Reshaping a nanobody against a GST N-terminal domain-containing protein

Our target is a GST N-terminal domain-containing protein, shown with this sequence: MKLVRWFLGCIILFFNFVFTPRSKKRASDEQAQLDQQTSQFKLYQFKACPFCVKVRRAIKREGLNIETRDAKDNEQYRQELLEQGGKVKVPCLRIEQNGQVQWLYESNDIIAYLNKVAA

The starting nanobody, numbered sequentially along the chain like the target, is: QVQLVESGGGLVQAGGSLRLSCAASGSIYSAYFWGWYRQAPGKQRDFLAVIDEYGGTKYADSVKGRFTISRDNAKNTAYLQMNSLKVEDTAVYYCAALLLDYEPGLYWGQGTQVTVSS

Every structure and every change in binding described here comes from computation, and none from measurement.

We begin with L106W, in the binder's CDR3. This mutant is predicted to bind better than the starting design. Leu106 rests against Ile11 on a hydrophobic target helix, and tryptophan keeps that contact while reaching Phe15, one turn along. The broader ring probably covers more of this greasy surface. The mutant becomes the parent, the best design so far, on which we build and against which we compare.

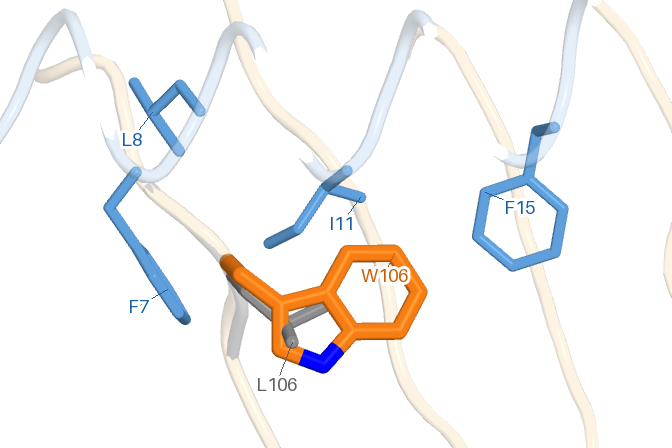
L106W is shown beside target Ile11 and Phe15, with the old side chain gray, the new one orange and target residues blue. Throughout, dashed lines are the polar contacts of just the one model drawn; the description keeps to bonds found in a majority of the models.

Next is G56Q, in CDR2, which comes out far ahead in the prediction. Gly56 only grazes the target's Phe19, whereas glutamine lies against that ring and hydrogen-bonds to the backbone of target Thr20. The binder's Phe33 also gains Phe19, and its Leu98 gains Ile11 and Phe15, although some contacts of its Tyr32 and Asp101 lapse. A side chain here seems to fill vacant space beside the target loop. We carry Gln56 forward.

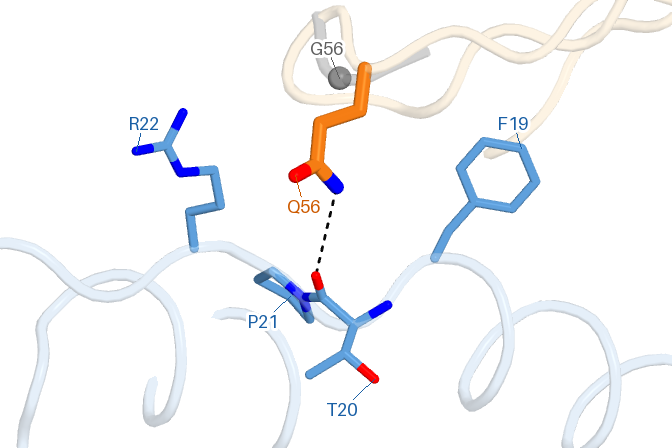
G56Q is shown with the target loop from Phe19 to Arg22.

Now we pair D52G in CDR2 with D101N in CDR3. The pair is predicted to be severely damaging, and no reliable complex emerges. In the parent, binder Asp52 forms a salt bridge with target Arg57, and binder Asp101 forms one with target Lys54. Neither glycine nor asparagine is charged, so losing these pairings is a plausible cause, though we cannot say which matters more. Both aspartates stay.

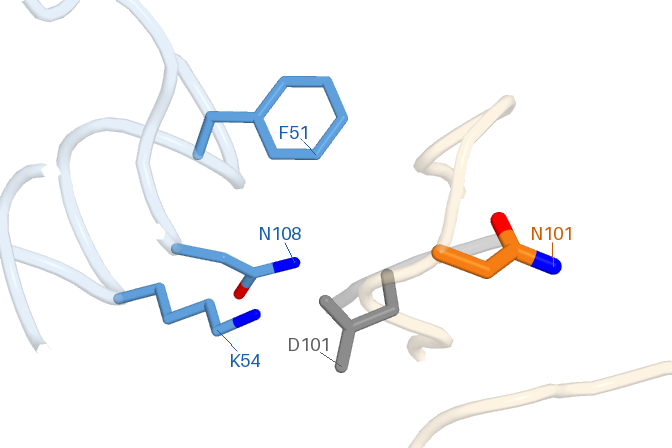
D101N is shown near target Phe51, Lys54 and Asn108.

Take Y32F in CDR1 together with G105S in CDR3. This mutant is predicted to bind much worse. Phenylalanine keeps the tyrosine's contact with target Lys54 and adds Ile12, while serine, like glycine, just brushes target Leu8. Those local changes hardly explain the result. Elsewhere, however, binder Val50 and Leu98 both leave target Phe15, and Leu98 leaves Ile11 too, suggesting looser packing on the helix. Either swap could be responsible, and we keep neither.

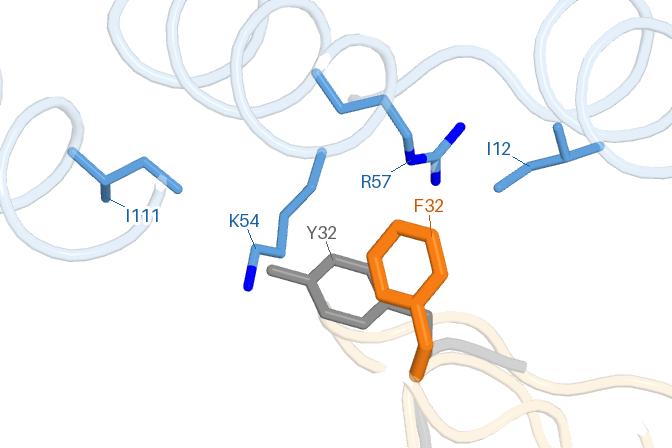
Y32F is shown among target Ile12, Lys54, Arg57 and Ile111.

The swap L98I moves a branch point in CDR3, and the mutant comes out behind in the prediction. Leu98 touches target Ile11, Ile12 and Phe15, but isoleucine misses Ile11. Binder Phe33 also loses target Phe19, and Gln56 trades one backbone partner for another. The two side chains are equally large and similarly hydrophobic, so shape is the likely issue: branching next to the backbone seems to fit this helix less well. Leucine remains.

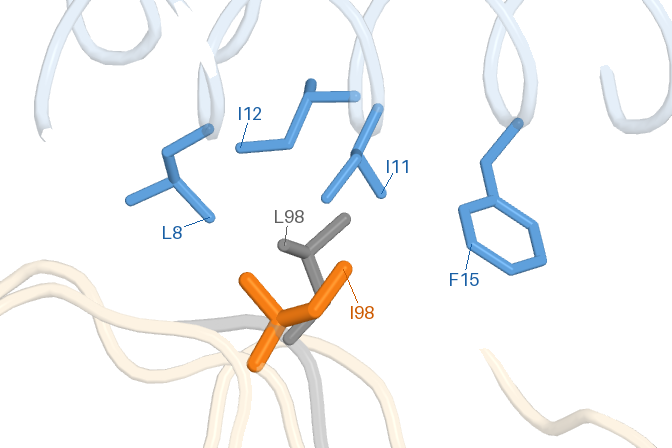
L98I is shown against target Leu8, Ile11, Ile12 and Phe15.

We now combine Y32H in CDR1 with K58W in CDR2, which is predicted to be advantageous. Histidine sits against target Lys54, as tyrosine does. Lys58 touches target Val18 and Phe19, while tryptophan concentrates on Phe19, which the binder's framework residue Phe47 now meets as well. Binder Gln56 gains a hydrogen bond to the backbone of target Arg22, though Val50 and Asp52 give up some packing. An aromatic cluster around Phe19 is an attractive explanation, but the swaps come together and we cannot divide the credit. Both enter the new parent.

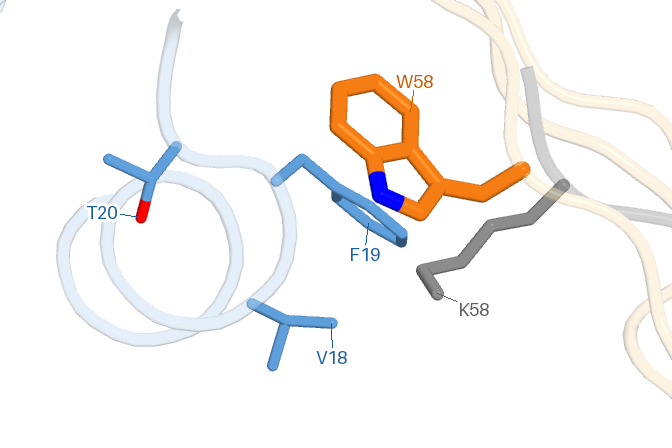
K58W is shown next to target Val18, Phe19 and Thr20.

Consider Y54T with W58I, both in CDR2. The mutant falls far behind its parent in the prediction. Tyr54 spans target Pro21 and Arg61, whereas the shorter threonine reaches only Arg61. Isoleucine still touches target Phe19, but binder Phe47 no longer does, and binder Gln56 lets go of target Arg22. Removing both rings probably leaves the target loop poorly supported, despite some new contacts elsewhere. The parent stands.

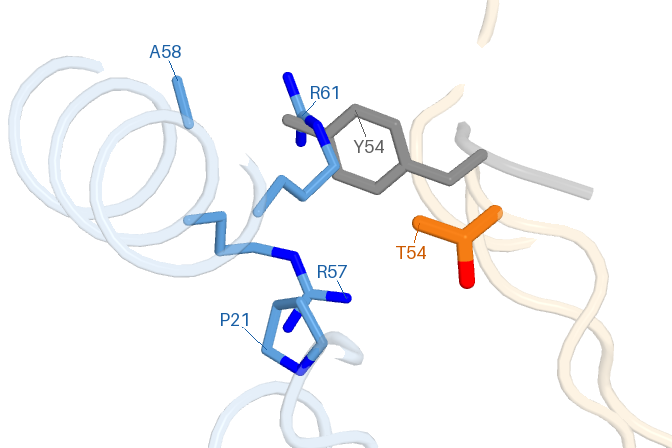
Y54T is shown with target Pro21, Arg57, Ala58 and Arg61.

Back in CDR3, we try G105P, and the prediction is for much worse binding. Glycine scarcely meets target Leu8, while proline makes real contact with Ile12. But binder Leu98 loses target Ile11 and Ile12, and binder Pro104 loses target Pro50. Proline may crowd its neighbours or restrict the loop. The earlier serine mutant also disturbs Leu98, albeit with a second swap present, which fits a need for glycine's small size or flexibility. We keep Gly105.

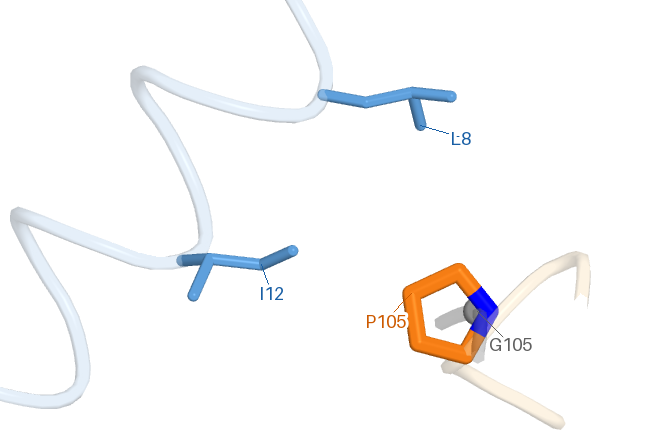
G105P is shown beside target Leu8 and Ile12.

What about Q56F, in CDR2? It is predicted to be tolerated, with essentially no change in binding. In the current parent, glutamine hydrogen-bonds to the backbone of target Thr20 and Arg22 and lies against Pro21 and Arg22. Phenylalanine cannot make those bonds, but it keeps the packing and extends to Arg61. Added surface apparently makes up for the lost polar interactions, so filling this space may matter more than the particular chemistry. With nothing gained, Gln56 stays.

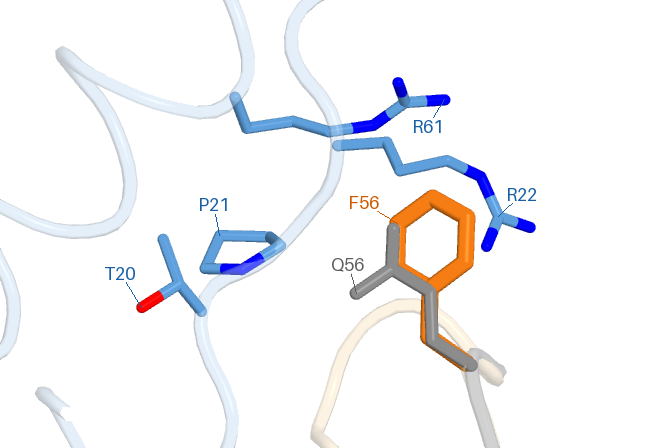
Q56F is shown with target Thr20, Pro21, Arg22 and Arg61.

The next mutant carries Y102W in CDR3, a swap predicted to be highly damaging. Tyr102 makes only glancing contact with target Phe51, and tryptophan finds no lasting partner. The binder shifts on the target, with Gln56 losing its hydrogen bond to target Thr20 and Asp101 its packing against target Lys54. Perhaps the tyrosine helps shape CDR3, although the contacts do not establish that. A residue that hardly meets the target is not necessarily free to change, and we leave this one in place.

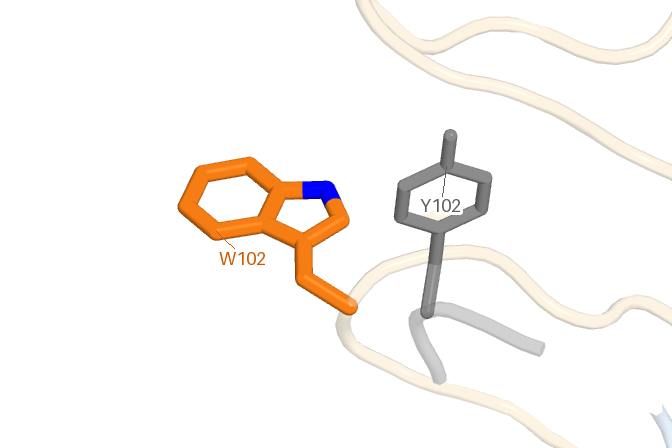
Y102W is shown in an overlay of parent and mutant, with no target residue near enough to be drawn.

Here we put F33W in CDR1 alongside Y54R in CDR2. This combination comes out far behind, with no dependable placement predicted for the binder. The parent's Phe33 nestles among target Phe15, Phe19 and Arg57, where tryptophan may be too bulky. Its Tyr54 lies on target Pro21 and Arg61, where arginine would bring like charges together. Either problem could be enough, and both swaps are dropped.

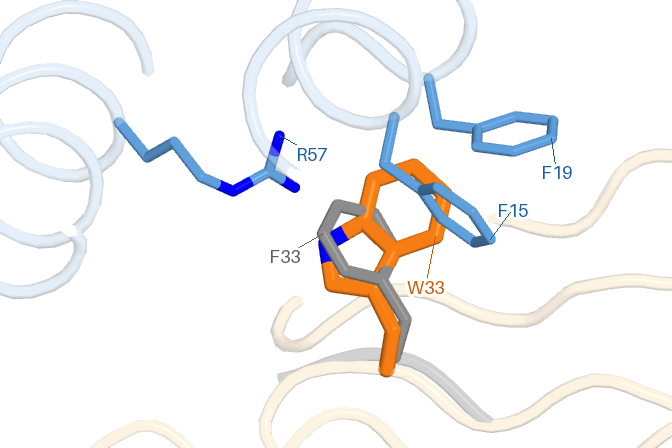
F33W is overlaid on the parent complex near target Phe15, Phe19 and Arg57.

We return to D101N, this time with P104V, also in CDR3. Binding is predicted to be far worse. Asp101 forms a salt bridge with target Lys54, hydrogen-bonds to Asn108 and leans on Phe51, yet asparagine holds no consistent contact. Pro104 covers target Pro50 and Phe51, while valine retains only Pro50. Both mutants containing Asn101 fare badly, which suggests that the negative charge matters, but neither tests it alone. The parent is unchanged.

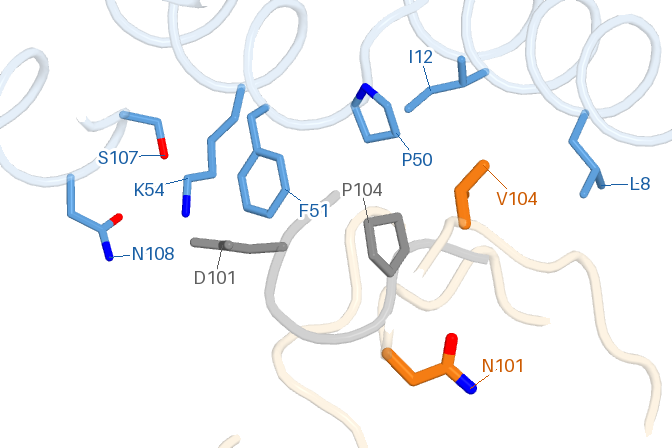
P104V and D101N are shown with target residues including Pro50, Phe51, Lys54 and Asn108.

Next door in CDR3 comes L100Q, which is predicted to do substantial damage. Leu100 bridges target Ile12, Pro50 and Lys54, connecting the hydrophobic helix to the basic one. Glutamine retains only Lys54, and binder Asp101 slips off target Phe51. Even in CDR2, the binder's Tyr54 moves from target Pro21 toward Arg57 and Ala58. A polar amide seems poorly suited to this largely nonpolar junction, so we retain leucine.

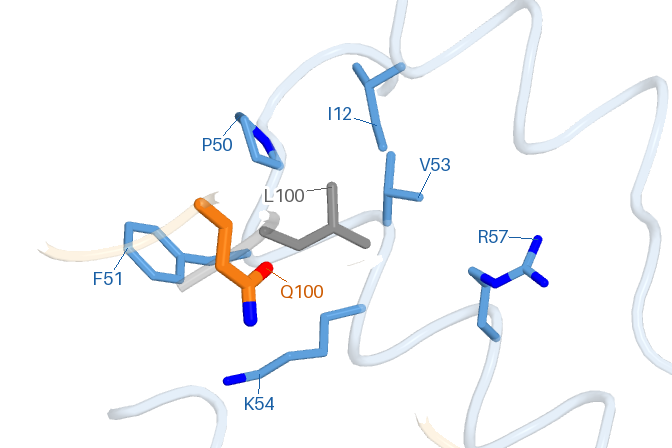
L100Q is shown among target residues including Ile12, Pro50 and Lys54.

Now take D52Y and W58Y, both in CDR2. The mutant is predicted to bind much worse, and it yields no trustworthy pose. Tyrosine at 52 removes the charge that pairs with target Arg57 and adds bulk, while tyrosine at 58 offers target Phe19 a smaller ring than tryptophan does. As with the earlier glycine mutant, losing Asp52 accompanies losing the pose, but again a second swap clouds the inference. We adopt neither.

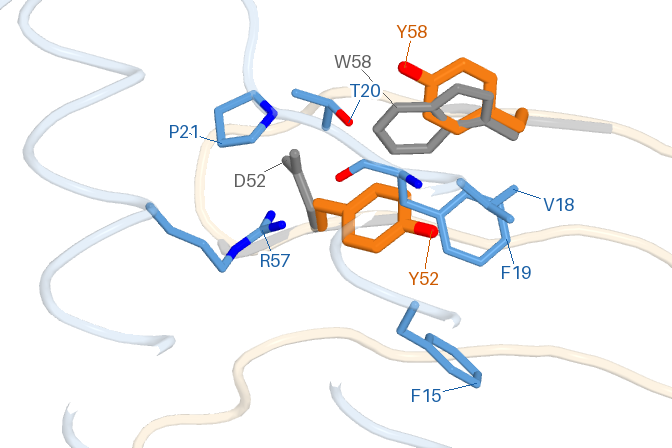
D52Y and W58Y are overlaid on the parent complex near target residues including Phe19 and Arg57.

We pair L100A with Y102M in CDR3, and the prediction puts this mutant far behind. Alanine touches target Pro50 but gives up the leucine's contacts with Ile12 and Lys54. Methionine has no stable partner in place of the tyrosine's faint contact with target Phe51. Binder His32 picks up Ile12 and Pro50, evidently without compensating. Taken with the glutamine mutant, this suggests that position 100 needs both bulk and hydrophobicity, although the swap at 102 may contribute. Both are set aside.

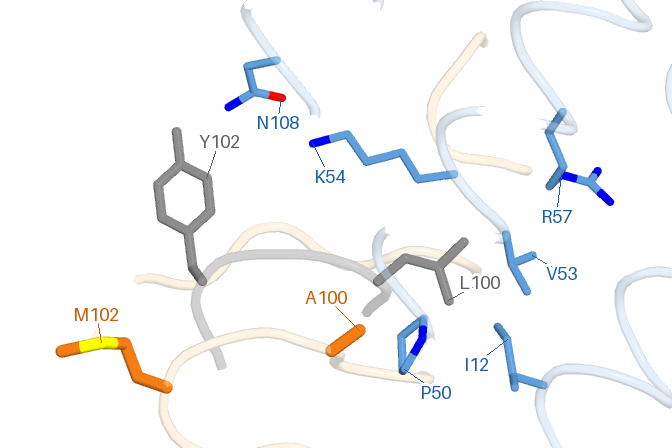
L100A and Y102M are shown with target residues including Ile12, Pro50 and Lys54.

Then there is W58L on its own, in CDR2, and it is predicted to bind worse. Leucine still meets target Phe19, but binder Phe47 loses that ring and binder Gln56 loses its hydrogen bond to target Arg22. The same losses appear in the Ile58 mutant. Tryptophan therefore seems to support its neighbours in a way that a smaller aliphatic side chain does not, and it stays.

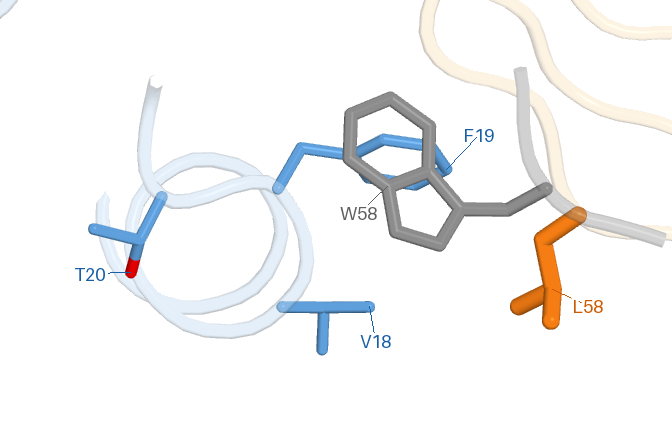
W58L is shown beside target Val18, Phe19 and Thr20.

We turn to F33E, in CDR1. It is predicted to be severely damaging, leaving no credible pose. Phe33 contacts target Phe15, Phe19 and Arg57. Glutamate might in principle pair with the arginine, but it would also place a charge against the target's aromatic rings, and binder Asp52 and Glu53 already serve Arg57. The site appears to need hydrophobic packing more than another acid, so Phe33 is retained.

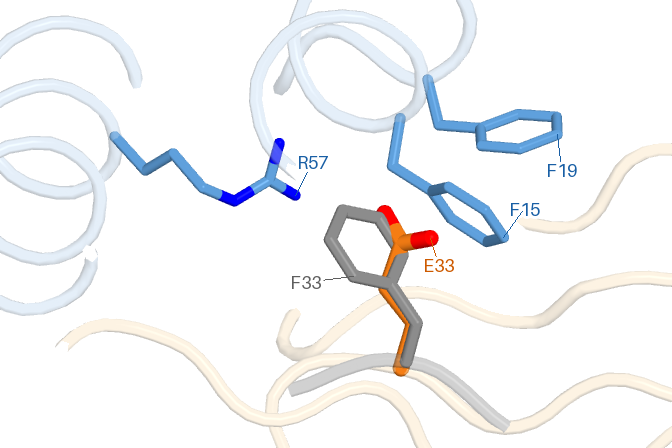
F33E is overlaid on the parent complex near target Phe15, Phe19 and Arg57.

The best design overall carries L106W, G56Q, Y32H and K58W. It is predicted to bind far better than the starting nanobody, with a confidently modelled interface. Its sequence is: QVQLVESGGGLVQAGGSLRLSCAASGSIYSAHFWGWYRQAPGKQRDFLAVIDEYGQTWYADSVKGRFTISRDNAKNTAYLQMNSLKVEDTAVYYCAALLLDYEPGWYWGQGTQVTVSS

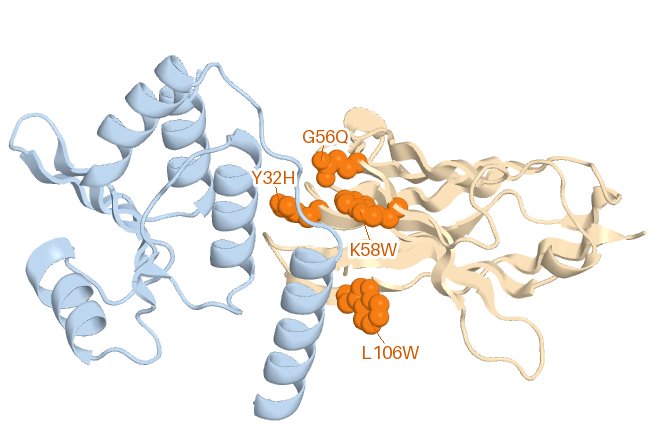
The whole final complex has the target in pale blue, the binder in pale orange and the side chains that differ from the start as orange spheres.

So what does this target want from a binder? The predictions favor generous hydrophobic cover of the target helix bearing Phe7, Ile11, Ile12 and Phe15, supplied by the binder's Trp106 and Leu98, with Leu100 bridging to target Pro50 and Lys54. Around target Phe19 they favor the binder's aromatic Phe33 and Trp58, joined by Phe47 and Val50. Along the target loop that follows, binder position 56 does well with a substantial side chain, either glutamine or phenylalanine, while Tyr54 spans target Pro21 and Arg61.

The favored designs also meet the target's positive charges with acids, placing Asp52 and Glu53 against Arg57 and Asp101 against Lys54. The evidence for the aspartates comes only from paired swaps, as does that for His32 and Pro104. The predictions argue against putting a charge at binder position 33, a polar side chain at 100, isoleucine at 98 or a smaller aliphatic residue at 58. They also favor leaving the binder's Tyr102 and Gly105 alone, however little those residues touch the target.